The target is N-alpha-acetyltransferase 40 from Neoptera.

Target sequence: MGRKNPGKGKEKRQQRKEEQHRLKLAKQVVDKANELEDPLTPFHTFRTFNKNDVCAELFIKRVIVLDEDVKTWIFDLTKRNMKDRYEQCSWGWNDSKKLEEMMDDAAWYLIAKSKDDGSLLGFSHFRFDLDEGIEVLYCYELQLEPHVQRKGLGKFMMQILELIAFSNSLKKVVLTVLKNNKDSEFFKAINYQIDETSPMDDDEEYFPYQILSKINKRLLV

Starting binder sequence: DRDEFYELAEEFLRYYYRYRRARGFFGRDLRRLEELLGRMRYYFEQSPRFREEYRRIMRSGDDFDSRTLDELEELVRRLEEDYD

The predicted pose of the binder on its target:
């Protein structure tokens, strides 16, 4: 009548309890990060970028406090830069879905604004979240106006996200790139690697995207 | 039984994260999530503690948008904990 292996049942139950405890701790880290008033507070020198004829001020806001013209611009820039890439793969482009993602209350925006004329230069949409049960900073977008691309601003903005993530005990900075997007080479050049949990193609499934990450080396100890 | 729920929950959570990483654009994963939720419905309906919350989420949810899936993920985890 051994319908249940008692040793196996105990081991699985103990593993689930340990995982539940780990998730609660990870959730606390995420919640604390989302309570920050201004994630840039410890990093004053990163509020300005002045290189390659680009002079920018950088600031962070939650989506709910963005002005309407800024909300319009972040969507329009993303659509200009990415719509064709989405259409060229199985993702397809949908205005309503993208707007819902970008306007979600969980969204944080790092914005670069020209100090010369006040024009908006680029942004990153990021979130503090759980990814596969791991506390991360998830970079949803990094989008620059064409005239400021390839001048070091994108790298600088990613450095800001990494500093924020690692100083707030998040284990990784994580992002999704489309395989048809040349921008994956940008992230690899600044030492992002394919994340260990990235889905892999097989005979039955093709994934038009990859997961890239940079790991918090201080938490690996 | 509880073992079936744990297996369904594990599979649901795997596809939930995969669907979120694809930003809700990978429709094959959404169909798999819907199938798994259909099988898990029995367990929510049999739980006096979670039944009404499950029914509320399902009445207010439209086409399993991202908010609905996030609420269901939380509910799945809570029922998983309740079984332990």
């Amino acid at each position: 009548m051994g319908r249940k292996n008692p040793g196996k049942g105990k081991e699985k139950r103990q593993q689930r309890k340990e995982e539940q405890h780990r998730l609660k701790l990870a959730k606390q880290v995420v919640d604390k990060a989302n309570e920050l008033e201004d994630p840039l507070t410890p990093f004053h020198t990163f509020r300005t970028f002045n290189k390659n004829d680009v002079c920018a001020e950088l600031f962070i806001k939650r989506v709910i406090v963005l002005d309407e013209d800024v909300k319009t611009w972040i969507f329009d820039l993303t659509k200009r830069n990415m719509k064709d890439r989405y259409e060229q793969c199985s993702w397809g482009w949908n205005d309503s879905k993208k707007l819902e993602e970008m306007m979600d209350d969980a969204a944080w925006y790092l914005i670069a604004k020209s100090k010369d004329d006040g024009s908006l230069l680029g942004f990153s949409h990021f979130r503090f979240d759980l990814d596969e049960g791991i506390e991360v900073l998830y970079c949803y977008e990094l989008q620059l106006e064409p005239h400021v691309q390839r001048k070091g601003l994108g790298k600088f903005m990613m450095q800001i996200l990494e500093l924020i993530a690692f100083s707030n005990s998040l284990k990784k900075v994580v992002l999704t790139v489309l395989k048809n997007n040349k921008d994956s080479e940008f992230f690899k050049a600044i030492n992002y690697q394919i994340d260990e949990t990235s889905p892999m193609d097989d005979d039955e499934e093709y994934f038009p995207y990859q997961i890239l990450s940079k790991i918090n080396k201080r938490l690996l100890v | 039984d509880r073992d079936e729920f744990y297996e369904l929950a594990e599979e649901f959570l795997r596809y939930y994260y995969r669907y979120r990483r694809a930003r809700g654009f990978f429709g094959r994963d959404l169909r798999r999530l819907e199938e798994l939720l259909g099988r898990m419905r029995y367990y929510f309906e049999q739980s006096p503690r979670f039944r009404e919350e499950y029914r509320r989420i399902m009445r207010s949810g439209d086409d399993f948008d991202s908010r609905t899936l996030d609420e269901l993920e939380e509910l799945v985890r809570r029922l998983e904990e309740d079984y332990d």

All structures and effects on binding described here are a prediction model's estimates, and none was measured.

The first candidate changed the binder's tyrosine 6 to phenylalanine, arginine 20 to lysine and phenylalanine 25 to arginine. On the target, Tyr6 had rested against Arg16, Arg20 had paired with Asp129, and Phe25 had lain against Tyr86, Trp91 and Lys97. Predicted affinity rose, and this became the template. Those contacts all survived, and Arg25 added a salt bridge to the target's Glu101, a plausible source of the gain despite the like charge of nearby Lys98.

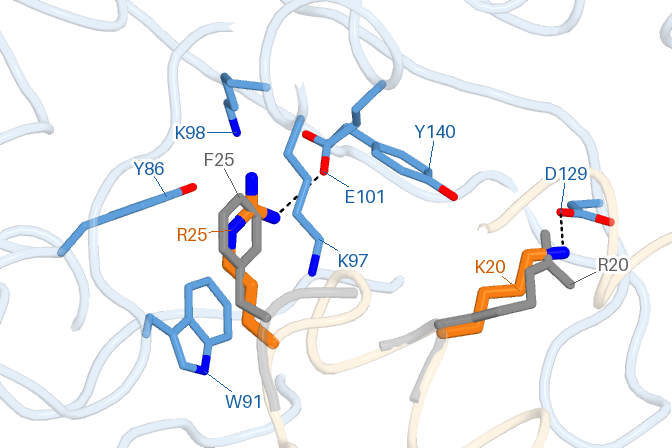
Phenylalanine 25 to arginine and arginine 20 to lysine near the target's Trp91, Glu101 and Asp129, with old side chains gray, new ones orange and target residues blue. These views use one predicted model apiece and draw its polar contacts as dashes; a bond that most other predictions lack is treated as absent in the text.

Next came glutamate 10 to aspartate, glutamate 34 to arginine, tyrosine 54 to phenylalanine and aspartate 84 to leucine. Only Asp84, at the binder's C-terminus, had held the target steadily, through polar bonds to Arg13, Arg16 and Gln20. The modelled interface improved, giving a new template. Asp10 formed a salt bridge with the target's Arg16, while Leu84 nestled against Arg13, Arg16 and Lys17. Such basic side chains offer both charged tips and greasy stems, so either substitution may have helped.

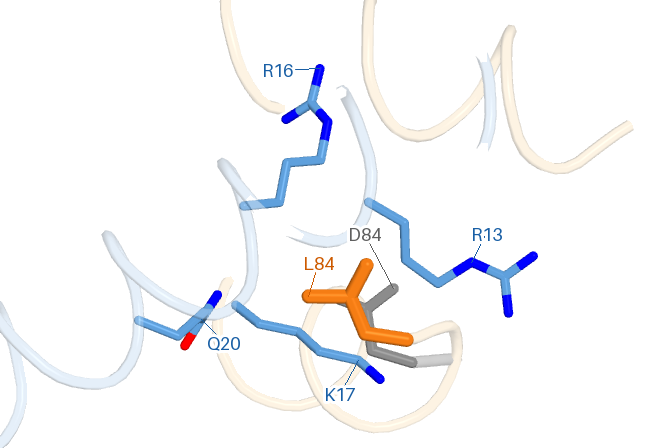
Aspartate 84 to leucine beside the target's Arg13, Arg16, Lys17 and Gln20.

Changing tyrosine 83 to leucine altered a residue in the binder's fourth helix that had no lasting target contact. Predicted affinity held level, and the template was kept. Leu83 only grazed the target's Arg13, suggesting a peripheral position.

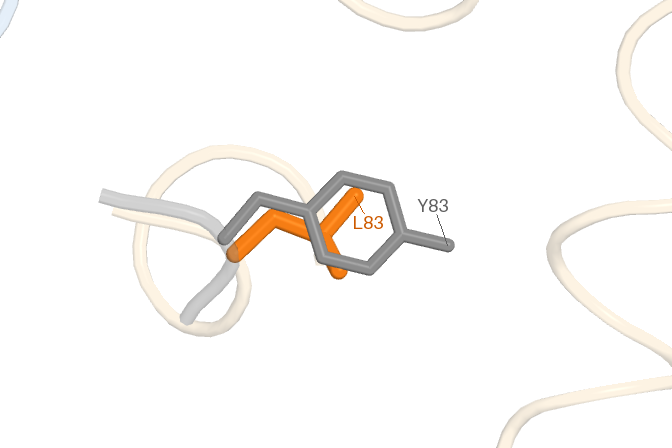
Tyrosine 83 to leucine, with no target residue near enough to draw.

The substitution of tyrosine 17 to leucine fell in the first helix, where the tyrosine had leaned on the target's Asp131 and Glu132 and hydrogen-bonded to the Gly133 backbone. It was predicted to impair binding severely. Leucine kept the packing but could not make the hydrogen bond, and the binder's Arg21 lost its salt bridges to the target's Glu132 and Asp195. Tyrosine probably both anchored this spot and helped position the arginine.

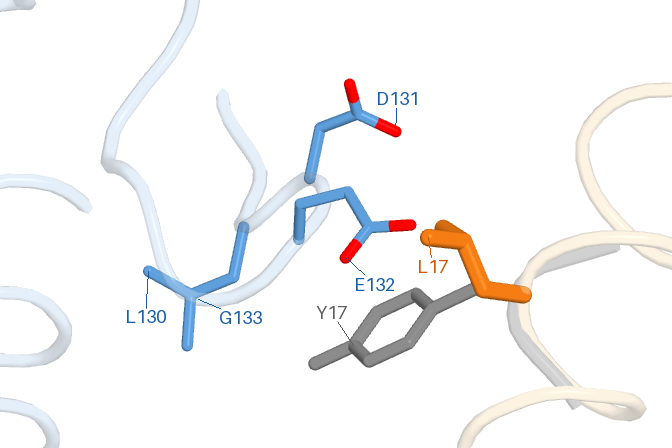
Tyrosine 17 to leucine beside the target's Leu130, Asp131, Glu132 and Gly133.

Another candidate combined phenylalanine 6 to tyrosine, glycine 24 to glutamate and aspartate 65 to arginine. Phe6 had touched the target's Arg16, the Gly24 backbone had bonded to Lys97, and Asp65 had sat near the similarly charged Glu100. It ranked far lower, with no reliable placement on the target. Since the starting binder had accommodated Tyr6, suspicion fell on the two loop substitutions. Glycine allows backbone shapes that glutamate resists, which might have mattered at position 24.

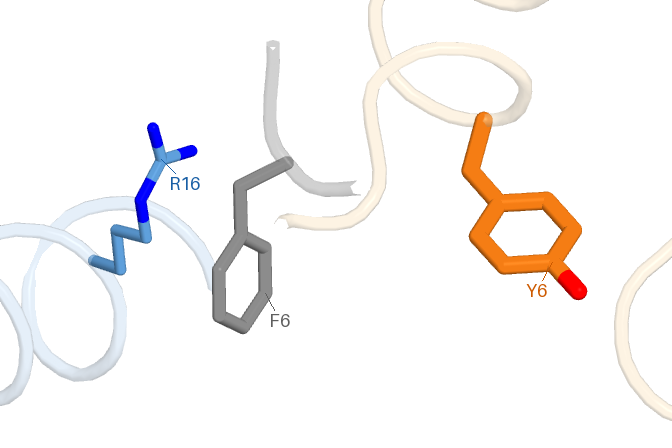
Phenylalanine 6 to tyrosine near the target's Arg16, overlaid on the template's pose.

Arginine 21 to glutamate, arginine 23 to tyrosine, arginine 28 to methionine and glutamate 80 to tyrosine were tried together. On the target, Arg21 had formed salt bridges with Asp131, Glu132 and Asp195, Arg23 with Glu101, Arg28 with Glu205, and Glu80 with Arg16. Predicted affinity fell sharply. All those bridges vanished, although Tyr23 and Tyr80 still touched the target. Glu21 now faced the target's Asp131 and Glu132, making charge repulsion a likely contributor.

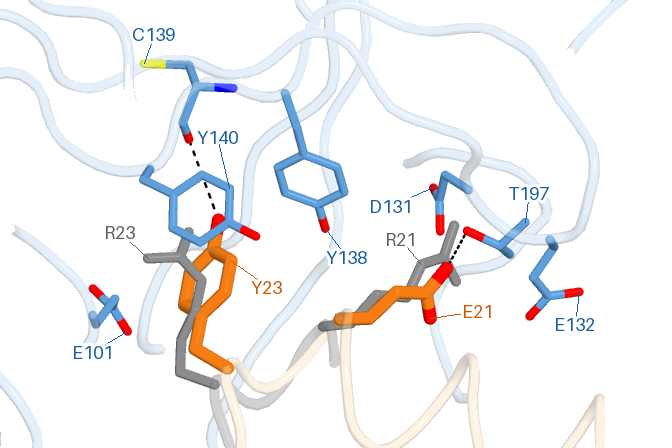
Arginine 21 to glutamate and arginine 23 to tyrosine among the target's Glu101, Asp131, Glu132 and Tyr140.

The next set was phenylalanine 6 to valine, tyrosine 17 to histidine, arginine 67 to proline and glutamate 81 to aspartate. Phe6 and Tyr17 had met the target's Arg16 and its Asp131 to Gly133 stretch, respectively, while Arg67 had brushed Asp105 and Glu81 had paired with Lys24. The modelled interface deteriorated so badly that the binder's position became uncertain. Histidine may have been too short to stand in for Tyr17, and proline may have distorted the fourth helix.

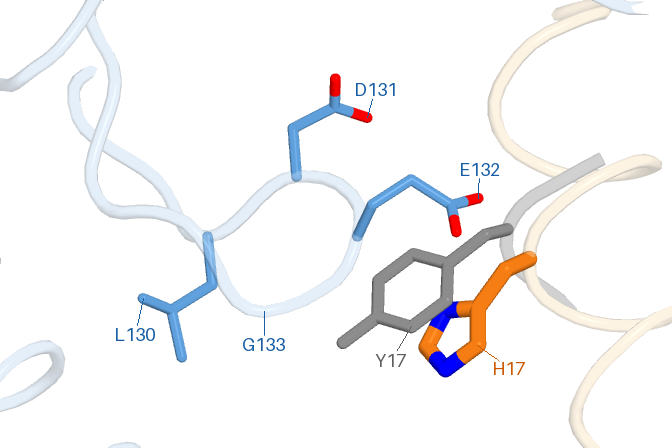
Tyrosine 17 to histidine beside the target's Leu130, Asp131, Glu132 and Gly133.

A single substitution, phenylalanine 26 to aspartate, replaced a binder loop residue that had packed against the target's Phe207, Pro208 and Tyr209. Predicted affinity increased, and the candidate became the template. Asp26 made no persistent target contact, but the binder's Arg28 gained a hydrogen bond to the backbone of the target's Tyr206. Removing the ring may have let the loop settle more favorably, though the contacts did not fully explain the gain.

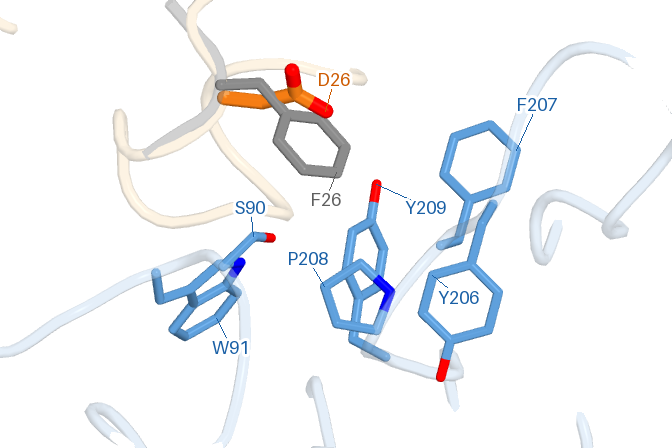
Phenylalanine 26 to aspartate near the target's Tyr206, Phe207, Pro208 and Tyr209.

Glutamate 7 to tyrosine was then joined by arginine 21 to valine, alanine 22 to phenylalanine and glutamate 80 to asparagine. Glu7 had been clear of the target, Arg21 had engaged its acidic cluster, Ala22 had fitted against Trp91 and Tyr209, and Glu80 had paired with Arg16. The candidate ranked much lower and lacked a trustworthy pose. Valine could not supply arginine's reach or charge, and phenylalanine may have overfilled alanine's space.

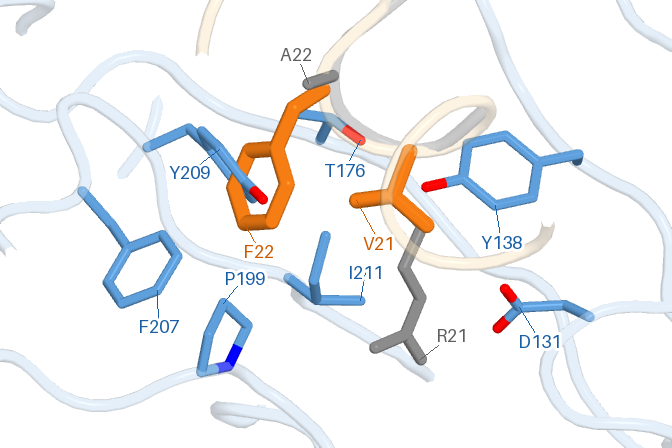
Arginine 21 to valine and alanine 22 to phenylalanine near the target's Asp131, Tyr138 and Tyr209, overlaid on the template's pose.

Another candidate carried arginine 21 to phenylalanine, glutamate 81 to alanine and leucine 84 to arginine. Besides its salt bridges, Arg21 had packed on the target's Tyr138 and Ile211, while Glu81 had paired with Lys24 and Leu84 had covered Arg13, Arg16 and Lys17. Predicted affinity decreased steeply, and no dependable complex emerged. An uncharged ring in an acidic site and an arginine beside a basic helix were both plausible liabilities.

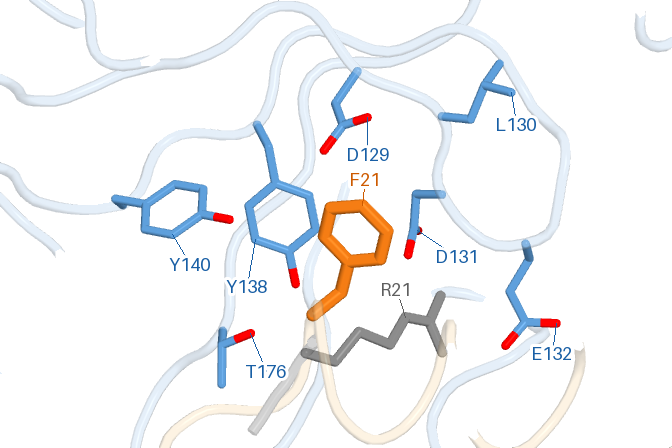
Arginine 21 to phenylalanine near the target's Asp131, Glu132 and Tyr138, overlaid on the template's pose.

The same positions, with the same starting contacts, then received arginine 21 to methionine, glutamate 81 to glutamine and leucine 84 to isoleucine. These were predicted to impair binding greatly. Met21 still packed on the target's Tyr138 and Ile211, and Ile84 stayed against the basic helix, but the salt bridges from positions 21 and 81 disappeared. The binder's Tyr17 and Arg18 also lost polar bonds. Similar shape without charge was apparently insufficient.

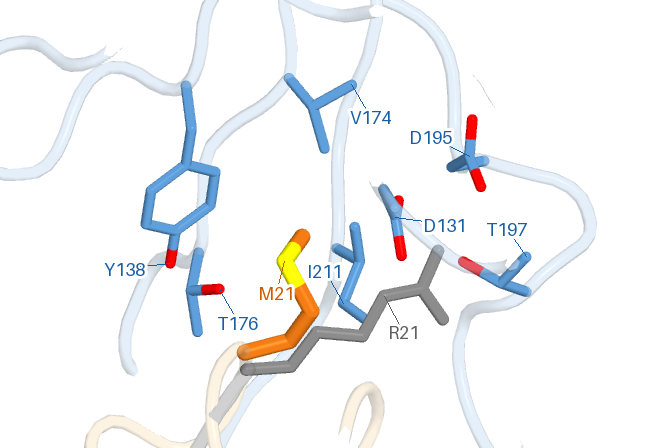
Arginine 21 to methionine among the target's Asp131, Tyr138, Asp195 and Ile211.

Arginine 25 to asparagine was tested alone, at the loop position that had touched the target's Tyr86, Trp91 and Lys97 and paired with Glu101. Predicted affinity was essentially unchanged, so the template stayed. Asn25 kept the Trp91 contact and hydrogen-bonded to Lys97. That bond, with relief from the repulsion of the target's Lys98, may have offset the lost bridge.

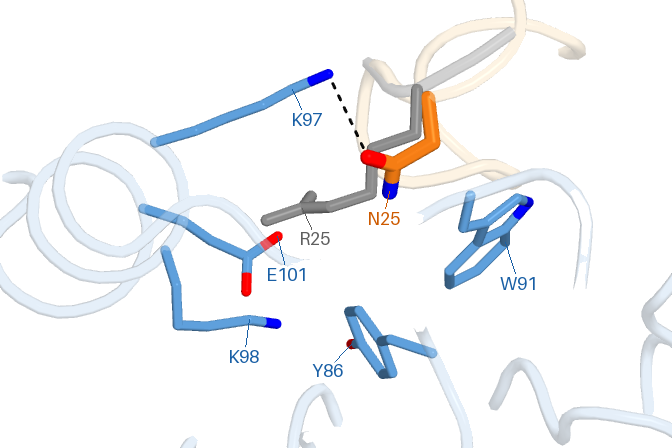
Arginine 25 to asparagine near the target's Tyr86, Trp91, Lys97, Lys98 and Glu101.

Aspartate 3 to glutamate, tyrosine 19 to alanine, arginine 23 to glycine and tyrosine 83 to leucine followed. Only Arg23 had been extensively engaged, contacting the target's Trp91 and Tyr140 and pairing with Glu101 and Glu141, close to Lys98. The candidate ranked about level with the template, which was retained. Gly23 merely skimmed the target's Lys97 and Glu101. A residue rich in contacts thus appeared dispensable, perhaps because repulsion from Lys98 had reduced its value or the other substitutions compensated.

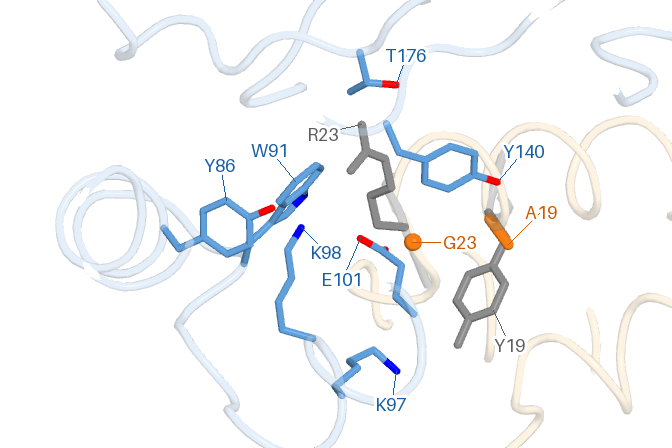
Arginine 23 to glycine and tyrosine 19 to alanine near the target's Trp91, Lys97, Glu101 and Tyr140.

A further candidate made the substitutions glutamate 4 to valine, phenylalanine 6 to methionine, arginine 21 to histidine and glutamate 81 to asparagine. Glu4 had lacked a steady partner, while Phe6, Arg21 and Glu81 had met the target's Arg16, acidic cluster and Lys24, respectively. It ranked far lower and could not be placed with confidence. Histidine, shorter than arginine and usually neutral, probably could not sustain the salt bridges at position 21.

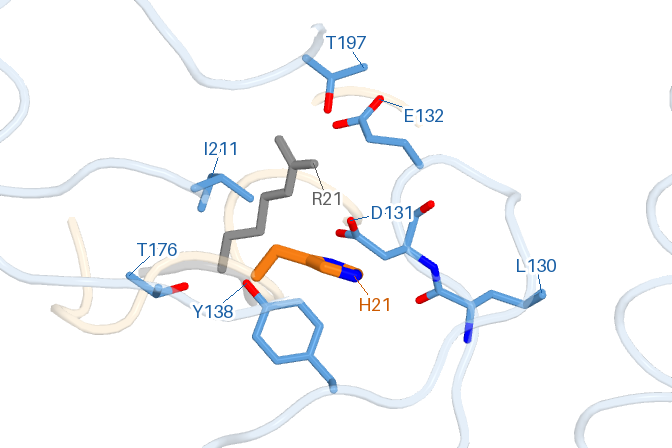
Arginine 21 to histidine near the target's Asp131, Glu132 and Thr197, overlaid on the template's pose.

Aspartate 10 to arginine was combined with arginine 25 to lysine and arginine 28 to isoleucine. The original residues had bonded to the target's Arg16, Glu101 and Tyr206 backbone, respectively. Predicted affinity fell a long way. Those bonds were lost, Lys25 touched only the target's Trp91, and the binder's Gly24 released Lys97, although its Asp3 picked up Arg16. Because asparagine had been tolerated at position 25, the lost Glu101 bridge alone seemed an unlikely cause.

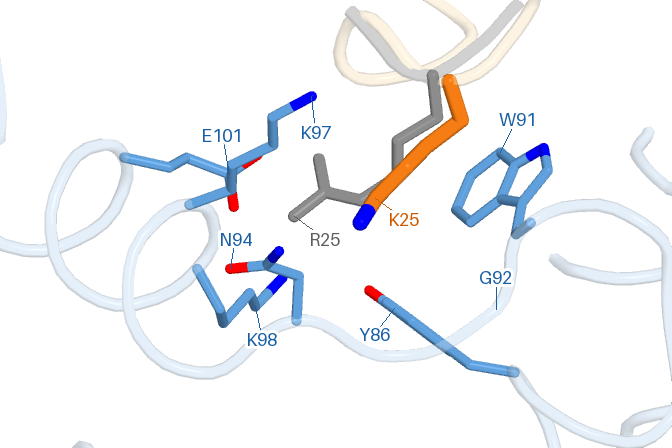
Arginine 25 to lysine near the target's Trp91, Lys97, Lys98 and Glu101.

Glycine 61 to glutamate changed a binder loop with no regular target contact at that position. The modelled interface was neither better nor worse, and the template stood. Glu61 also found no partner, which probably explained the indifference.

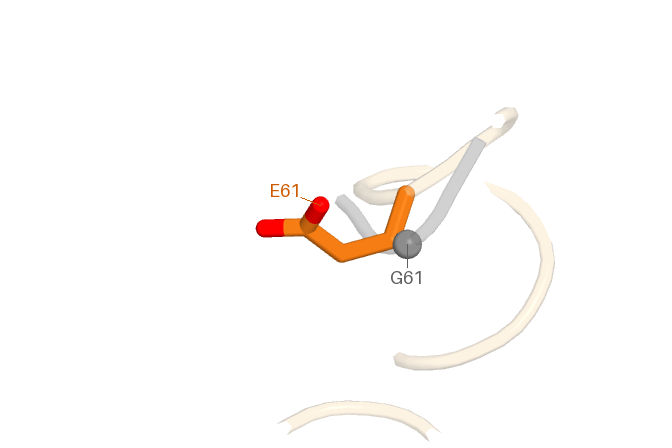
Glycine 61 to glutamate, with no target residue close enough to show.

Aspartate 10 to glutamate, lysine 20 to arginine, alanine 22 to serine and arginine 25 to tyrosine came next. On the target, Asp10 had paired with Arg16, Lys20 with Asp129 and Arg25 with Glu101, while Ala22 had rested on Trp91 and Tyr209. Predicted affinity decreased. Arg20 and Ser22 preserved their predecessors' contacts, and Tyr25 kept the packing but lost the bridge. Glu10 no longer held Arg16, suggesting that side-chain length mattered there as well as charge.

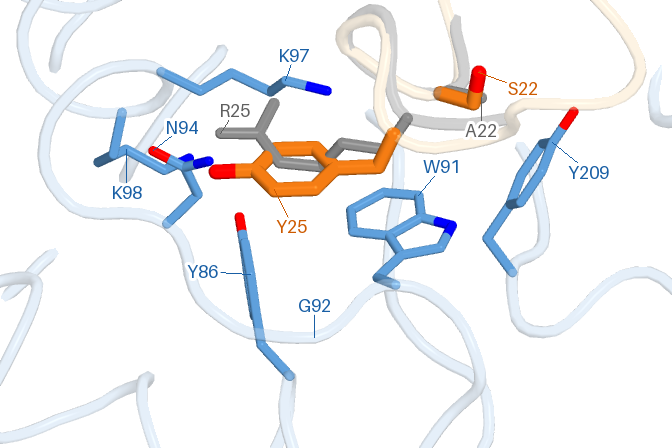
Arginine 25 to tyrosine and alanine 22 to serine near the target's Tyr86, Trp91, Lys97 and Tyr209.

The best design was the template established by phenylalanine 26 to aspartate, which also carried all the substitutions of the first two candidates. It ranked far above the starting binder, with a confidently modelled interface.

Final binder sequence: DRDEFFELADEFLRYYYRYKRARGRDGRDLRRLRELLGRMRYYFEQSPRFREEFRRIMRSGDDFDSRTLDELEELVRRLEEDYL

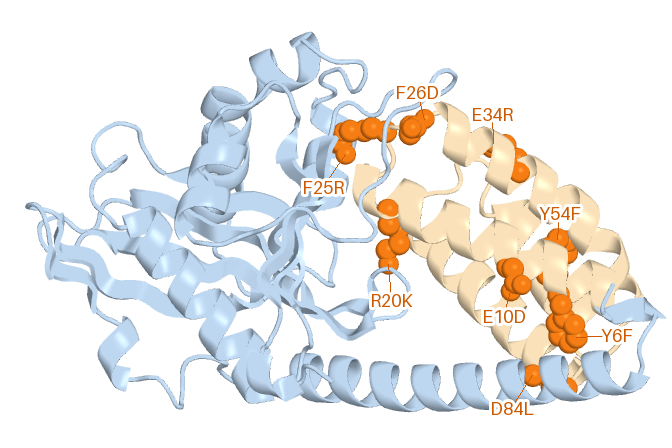
The final complex, with the target pale blue, the binder pale orange and side chains that differ from the start as orange spheres.

Overall, the predictions favored a binder whose first helix presented Tyr17 and Arg21 to the target's acidic patch around Asp131 and Glu132. Tyr17 had the clearest support, since replacing it alone was very costly. Every candidate lacking Arg21 also ranked far lower, although each changed Glu80 or Glu81 too. Basic binder residues at 18 and 20 complemented the target's Glu205 and Asp129. Against the target's basic helix, the favored design placed a short aspartate at 10, glutamates at 80 and 81, and hydrophobic Phe6 and Leu84.

Around the binder's first loop, the predictions were best with a small residue at 22, glycine at 24, aspartate rather than phenylalanine at 26, and arginine at 28, though only position 26 among these was tested alone. Positions 23, 25, 61 and 83 allowed some freedom. The changes to avoid, on these predictions, were removing the tyrosine at 17, neutralizing or reversing the charge at 21, and, less certainly, pointing positive charges at the target's basic helix.